Nanobody design against dihydrodipicolinate reductase from Rhodobacterales

Target sequence: MSRLFKTLSLSAAVFGLLATSALAEGFQRVEDEANFVKLVKDRDLKRFGIRLQVSDSGQIVGRAFGQDVTGKWDWQNGFFCRDLYLSGKALDPDNCQLVEVRGNTVRFTSDMGRGDSAALRIE

Starting nanobody, numbered sequentially rather than by an antibody scheme: EVQLVESGGGLVKPGGSLRLSCAASGFTFSDYLMAWFRQAPGKEREFVSAIFPDGSTFYADSVKGRFTISRDNAKNSLYLQMNSLRAEDTAVYYCAAFDPERIDGDNDYWGQGTLVTVSS

Computed backbone of the complex, before any changes:
């Protein structure tokens, strides 16, 4: 359950609140596959203990906690949909994720924006 | 109210040994991937070792054969036995907890760190 979306009311009275929330976070949605590829191609996506690369050929490779990460992705209806494996074990398969960017940070939010988020640095 | 509290750091001579402990509370310890990271002065925090809920262990190449990670789920405790210590092992050592089903999620927890100094 997303805390950001759970606590936001869709009432018309929050017109300025929605704008303020979006600007305060500074993240912008990446809706176009070509823009996503430009953002991540040939770069590392990093968090503590995790280093991933997302290729324009639909592959994910990397390392996490001393183990190999593998995966595949495709772009579906404005979402990054991926299968991810840690030493061959599937992690949350067939997850489609909302993609947002702020500077050199990309944020993936599971379940088409309804789930947990992860922010990784682009390097 | 998650807490991870490291202890056991100190000053030790090269070739010596030290055992770090991490006491955990506020979450189901046995379900989490537990890890040690370290940060030397002027360097980025780096992975040292991890132990998964199933007991599988993993090590950075620089510490393999010298360090041993272990956990005691009954005591909610994580350990790092450090042997054959070298000057380059000098760092603040951090205990960390990660949800192994969402390693790409923003749900990691960290301790405050314990200083290990390896010096003559």

All structures and binding effects here are computed predictions, not measurements.

Step 1. Predicted effect on affinity, Arg102Thr: strongly detrimental. In the starting design, Arg102 of CDR3 forms a salt bridge with target Asp116. Threonine is short and uncharged, so it cannot supply that pairing, and the variant has no reliably modelled binding position. The starting design remains the current lead.

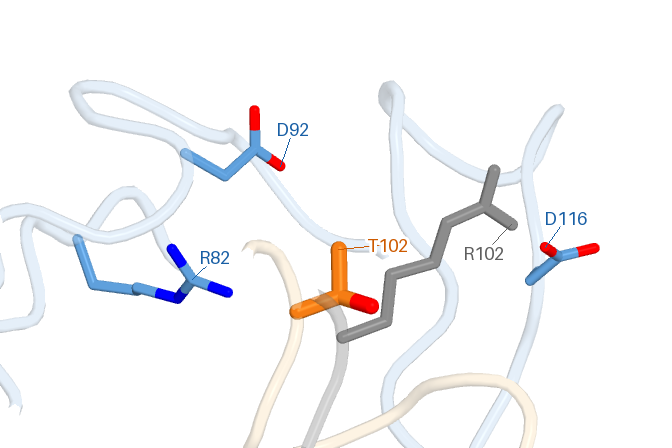
Arg102Thr, with the old side chain in gray, the new one in orange, and target Arg82, Asp92 and Asp116 in blue. Here and below, any dashes link polar atoms that lie close in one sampled model; a bond that most other predictions lack is treated as absent in the text.

Step 2. Predicted affinity class for Asp106Met: essentially unaltered. Asp106 in CDR3 forms a salt bridge with target Arg47, rests against target Ser117 and Ala118, and hydrogen-bonds to the target backbone at Ser117 and Ala119. Methionine only grazes target Arg47 and Asp116, and the bridge from binder Arg102 also disappears. The contacts do not explain why these losses are tolerated. The change is not kept.

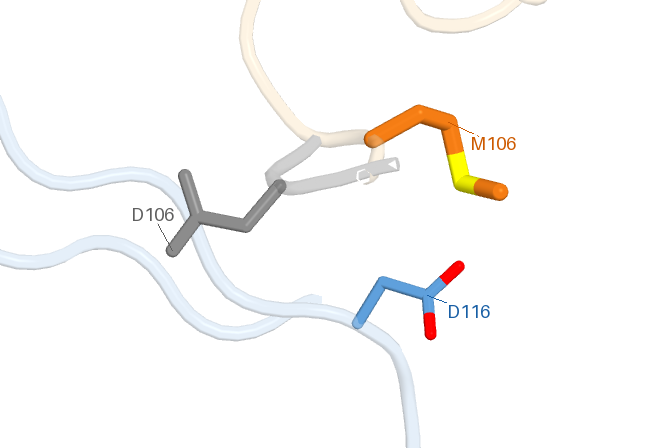
Asp106Met near target Asp116, with the old binder laid onto the new pose.

Step 3. Phe98Asn and Asp106Glu are tried together in CDR3; binding drops, per model. Position 98 trades target Phe65 for Phe48, and the longer glutamate holds none of the aspartate's contacts. Binder Ala96 and Asp108 now meet target Phe48 while binder Arg45 leaves it, and binder Asp104 reaches target Ala118. This reshuffling apparently fails to compensate, though neither change can be blamed alone.

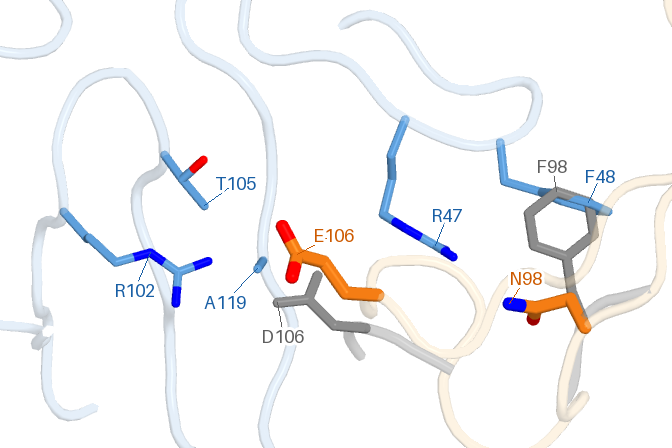
Phe98Asn and Asp106Glu near target Arg47, Phe48 and Ala119, with the old binder laid onto the new pose.

Step 4. The variant with Leu33Val and Asp106Glu is compared with the current lead. Its predicted binding is worse. Leu33 in CDR1 lies against target Phe65, which the shorter valine may struggle to reach, but the new complex is too uncertain to inspect. Both variants carrying Glu106 lose ground, which casts suspicion on it without isolating it.

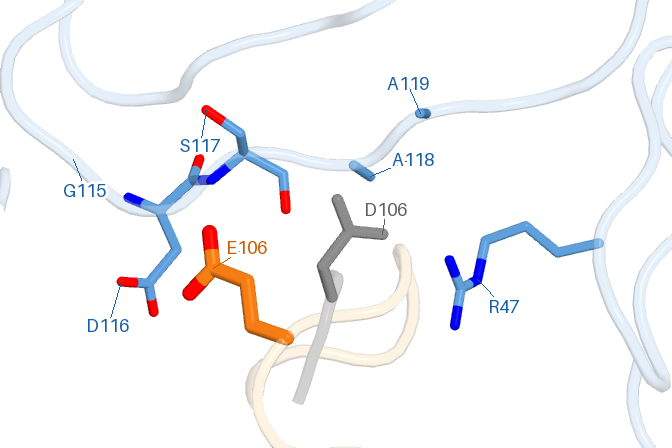
Asp106Glu near target Arg47, Ser117, Ala118 and Ala119, with the variant laid onto the earlier pose.

Step 5. Effect on affinity, Glu101Gln: none expected. Glu101 in CDR3 has no lasting target contact, and glutamine only brushes target Leu91 and Asp92. This charge seems to matter little to the interface, and the current lead keeps its glutamate.

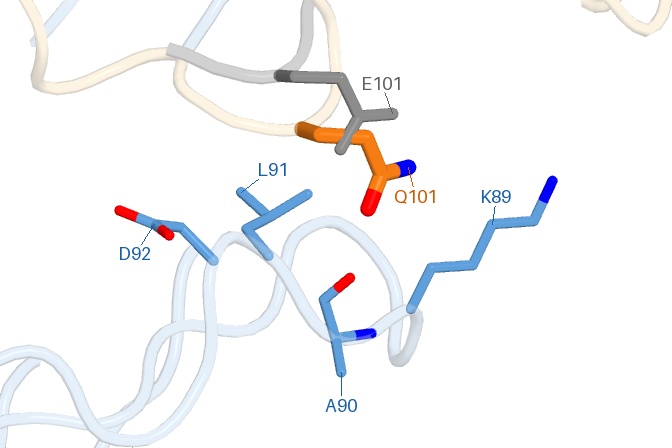
Glu101Gln beside target Lys89, Ala90, Leu91 and Asp92.

Step 6. Predicted affinity class for Phe58Gln with Asp108Trp: severely compromised. In the current lead, Phe58 of CDR2 rests on target Gln67 and Asp108 of CDR3 forms a salt bridge with target Arg47. The variant cannot be placed with confidence. The lost ring at 58, the lost charge at 108 or the bulk of tryptophan could each be responsible.

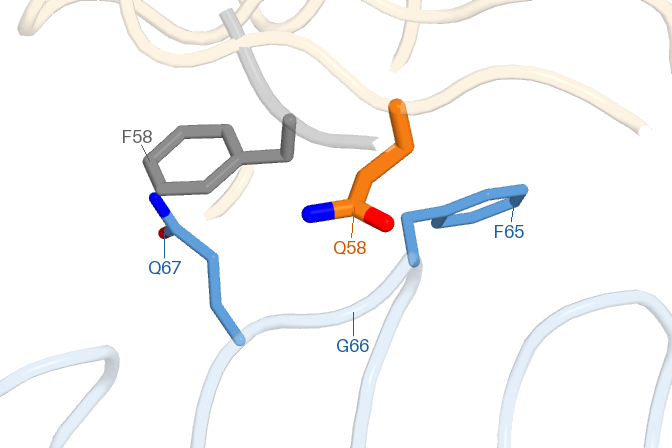
Phe58Gln beside target Phe65, Gly66 and Gln67.

Step 7. Phe52Tyr and Gly105Tyr are tried together; binding rises sharply, per model. Gly105 in CDR3 hardly reaches the target. Tyr105 hydrogen-bonds to target Arg82, Asp92 and Gln97 and lies against target Asp92, Ser110, Asp116 and Ser117. Tyrosine suits this polar patch because its ring covers surface while its hydroxyl can both donate and accept hydrogen bonds. The backbone of binder Ile103 also gains a hydrogen bond to target Arg47. In CDR2, Tyr52 touches target Gln67 and Leu86 more lightly than phenylalanine does, so position 105 is the likelier source of the gain. Both changes enter the current lead.

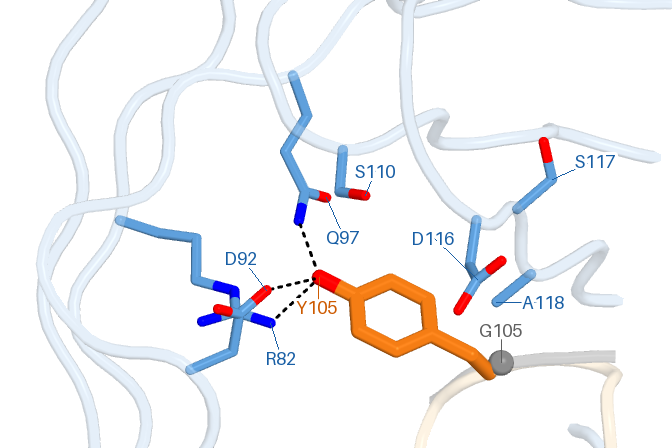
Gly105Tyr among target Arg82, Asp92, Gln97, Ser110, Asp116 and Ser117.

Step 8. The Tyr105Ser variant is set against the current lead, and its modelled binding is worse. Serine makes only a backbone hydrogen bond to target Arg47, while binder Ile103 loses its own. The tyrosine's whole network is gone, suggesting that a hydroxyl needs the length of the ring to reach those partners.

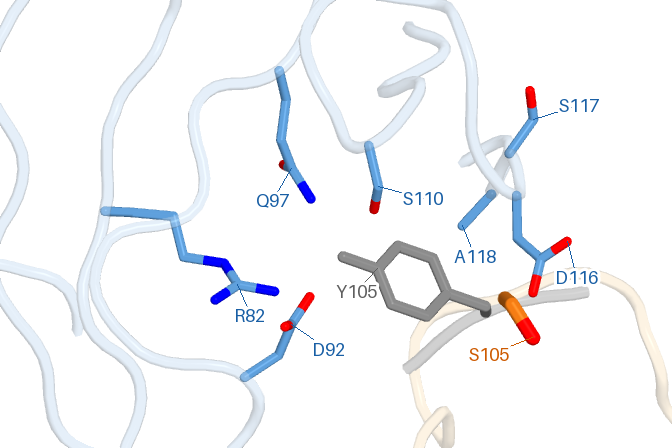
Tyr105Ser among target Arg82, Asp92, Gln97 and Asp116.

Step 9. Predicted effect on affinity, Tyr52Trp with Tyr105Asn: detrimental. Tryptophan restores firmer contact with target Gln67 and Leu86. Asparagine keeps only the contact with target Asp116, and binder Ile103 again loses its backbone bond. The losses around 105 probably outweigh any benefit at 52.

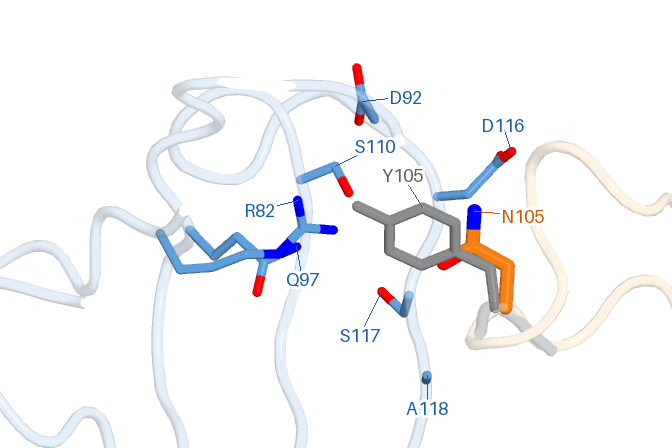
Tyr105Asn among target Arg82, Asp92, Gln97 and Asp116.

Step 10. Predicted affinity class for Phe58Ser: compromised. Serine gains a hydrogen bond to the backbone of target Phe65 but gives up the ring's packing against target Gln67. Buried surface appears to be worth more here than a polar bond that must compete with water.

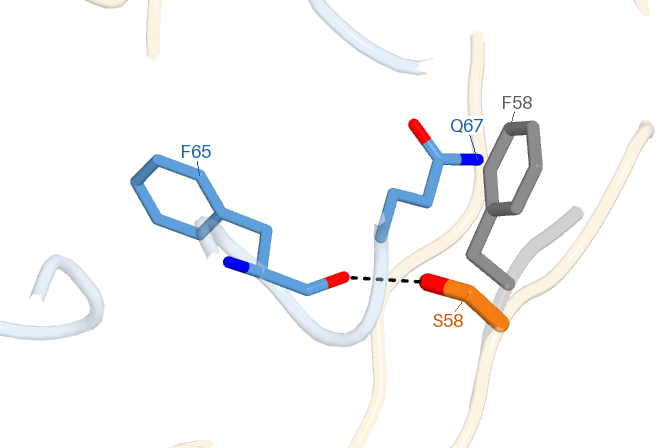
Phe58Ser beside target Phe65 and Gln67.

Step 11. Ile103Tyr is tried; binding drops steeply, per model. Ile103 in CDR3 sits in a hydrophobic cluster of target Phe65, Leu86 and Leu91. With tyrosine, the nanobody adopts a different pose and the residue meets target Lys46 instead. The larger, more polar side chain probably does not fit the cluster.

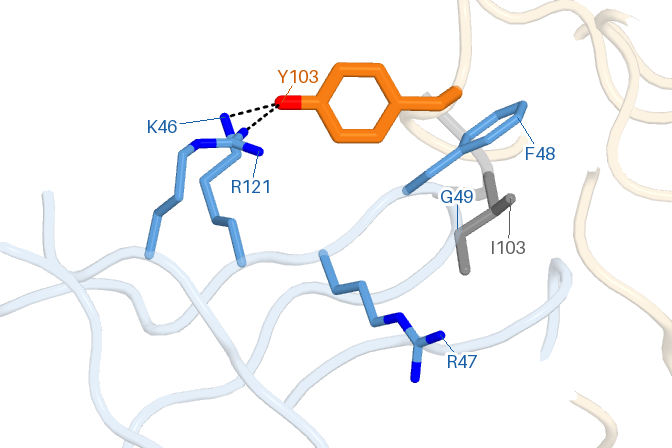
Ile103Tyr near target Lys46, Arg47 and Phe48, with the old binder laid onto the new pose.

Step 12. The Arg102Ser variant is weighed against the current lead. Its predicted binding is far worse. Serine cannot form the salt bridge to target Asp116, and as with threonine no dependable pose emerges. Step 2 loses that bridge at no evident cost, however, so arginine's size or its influence on the loop may also matter.

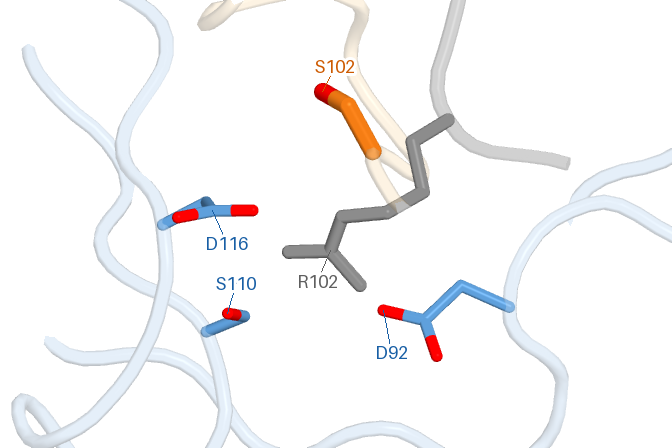
Arg102Ser near target Asp92, Ser110 and Asp116, with the variant laid onto the earlier pose.

Step 13. Predicted effect on affinity, Asp104Tyr with Tyr105Lys: detrimental. Position 104 in CDR3 exchanges its salt bridge with target Arg82 for hydrogen bonds to target Arg82 and Asp92 and contact with target Leu91. Lys105 hydrogen-bonds to target Ser110 and the Asp116 backbone, and its own backbone bonds to target Arg47 as binder Ile103 lets go. These new contacts seem not to replace the original charge pair and tyrosine network.

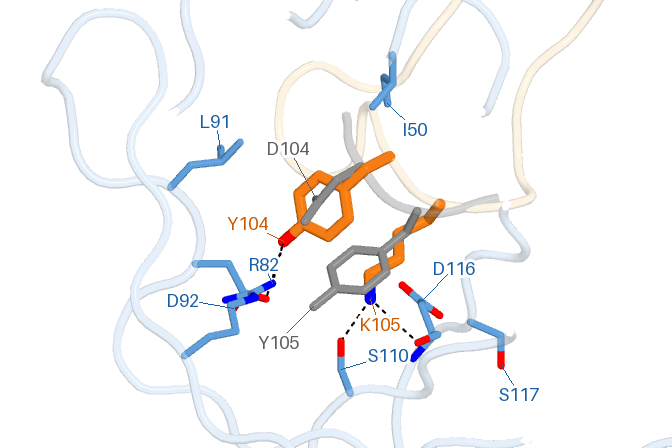
Asp104Tyr and Tyr105Lys among target Arg82, Leu91, Asp92, Ser110 and Asp116.

Step 14. Predicted affinity class for Pro100Tyr: improved. Pro100 in CDR3 makes no consistent contact, whereas tyrosine lies against target Lys89, whose long aliphatic stem suits an aromatic ring. Binder Tyr52 now meets target Phe65 and hydrogen-bonds to the target backbone at Ala64 and Phe65. Binder Phe37 leaves target Phe65, and binder Ile103 loses its backbone bond. The gain may come from the new contact, from resettling once the rigid proline is gone, or from both. Tyr100 joins the current lead.

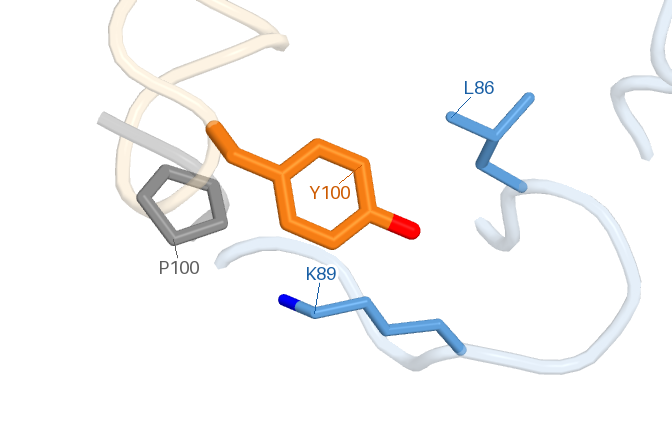
Pro100Tyr beside target Leu86 and Lys89.

Step 15. Phe98Tyr and Arg102Trp are tried together; binding drops, per model. Tyr98 stays against target Phe65, but Trp102 only skims target Asp116, with no salt bridge. Binder Tyr52 loses its bond to target Ala64, and binder Asp106 its packing against target Arg47. Given the earlier results at 102, removing arginine is a plausible cause, though Tyr98 may contribute.

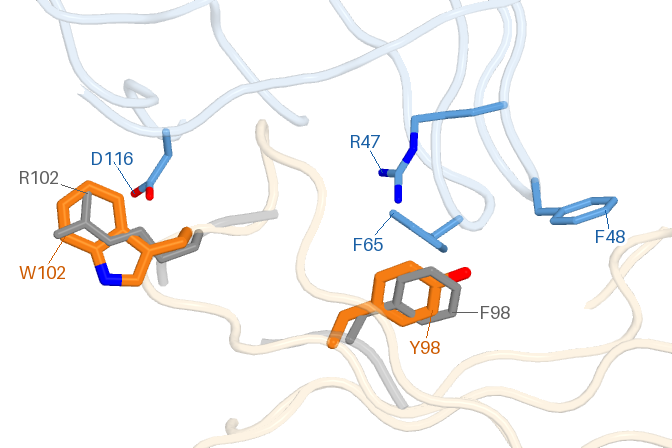
Phe98Tyr and Arg102Trp near target Arg47, Phe48, Phe65 and Asp116.

Step 16. The Tyr105His variant is compared with the current lead. Its computed binding is far worse. Histidine still touches target Ser110 and Asp116 but makes none of the hydrogen bonds to target Arg82, Asp92 and Gln97. Binder Tyr52 also loses its hold on target Ala64 and Phe65, and added packing by binder Phe37, Phe47 and Tyr52 does not make up the difference. A ring alone appears insufficient at 105.

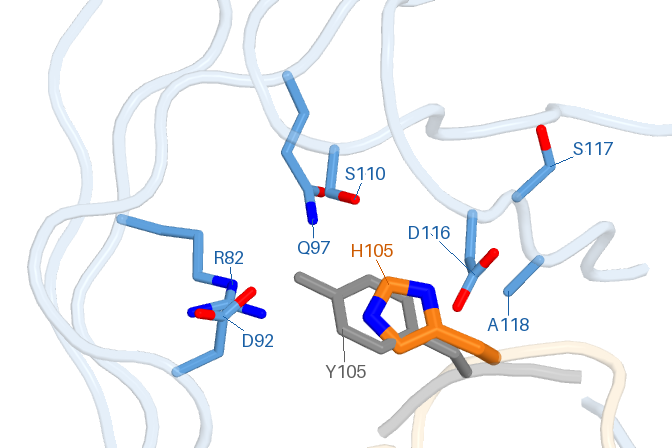
Tyr105His among target Arg82, Asp92, Gln97, Ser110 and Asp116.

Step 17. Predicted effect on affinity, Ile103Tyr with Tyr105Glu: strongly detrimental. The changes remove the isoleucine lying against target Phe65 and Leu91 along with the tyrosine network, leaving no trustworthy pose. Tyr103 is already costly alone, and glutamate might also be repelled by target Asp92 and Asp116.

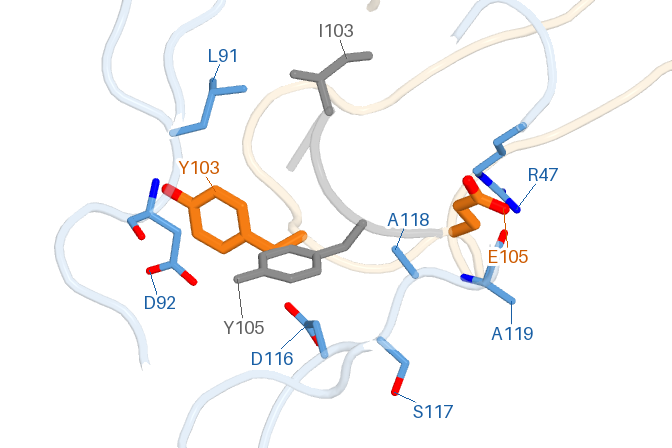
Ile103Tyr and Tyr105Glu near target Arg47, Leu91, Asp92 and Asp116, with the variant laid onto the earlier pose.

Step 18. Predicted affinity class for Phe98Tyr with Asp108Gln: severely compromised. Tyr98 again keeps contact with target Phe65. Gln108 reduces the salt bridge with target Arg47 to a hydrogen bond, and binder Asp106 stops packing against that arginine. The lost charge is a likely cause, consistent with step 6, but neither change is tested alone.

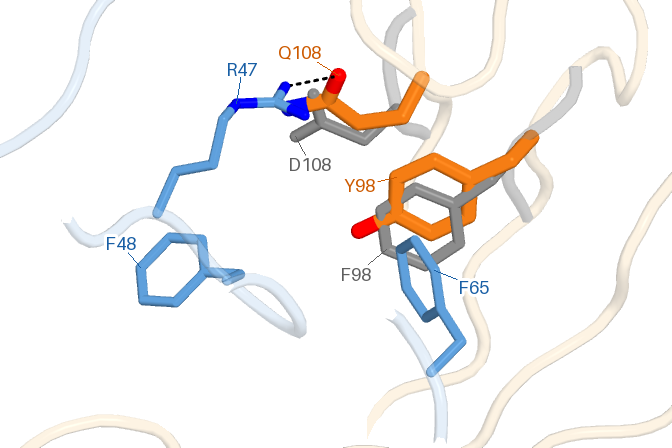
Phe98Tyr and Asp108Gln near target Arg47, Phe48 and Phe65.

The best design carries Phe52Tyr, Pro100Tyr and Gly105Tyr. It is predicted to bind far better than the starting nanobody, with a confidently modelled interface.

Final sequence: EVQLVESGGGLVKPGGSLRLSCAASGFTFSDYLMAWFRQAPGKEREFVSAIYPDGSTFYADSVKGRFTISRDNAKNSLYLQMNSLRAEDTAVYYCAAFDYERIDYDNDYWGQGTLVTVSS

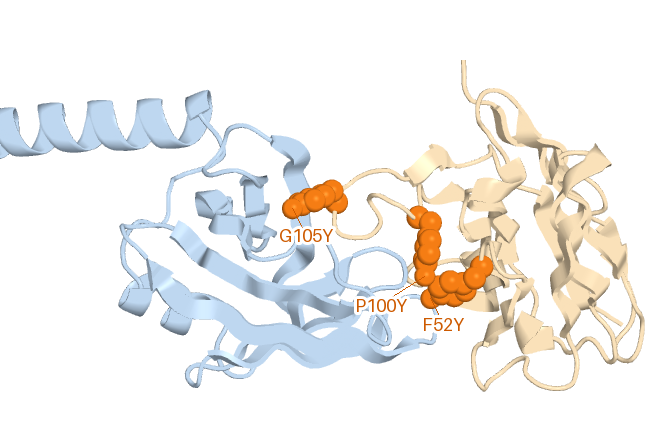
The final complex, with the target in pale blue, the binder in pale orange and the side chains that differ from the start as orange spheres.

The predictions favor a binder that covers the target's hydrophobic residues and pairs with the charges around them. Binder Phe37, Arg45 and Trp110 cover target Phe48, while binder Leu33, Phe47, Tyr52, Phe98 and Ile103 surround target Phe65. Isoleucine is preferred to tyrosine at 103, and phenylalanine to serine at 58, over target Gln67.

In CDR3, the clearest preference is for tyrosine at 105, long enough to bring a hydroxyl to target Arg82, Asp92 and Gln97. Tyrosine is also favored at 100, against target Lys89, and arginine at 102, facing target Asp116. Aspartates at 104 and 108, paired with target Arg82 and Arg47 respectively, look worth keeping, although that evidence comes only from combined changes.

The predictions argue against short polar residues at binder positions 58 and 102, tyrosine at 103, and every tested replacement for Tyr105. They tolerate glutamine at 101 and methionine at 106 without gain, and leave glutamate at 106 suspect.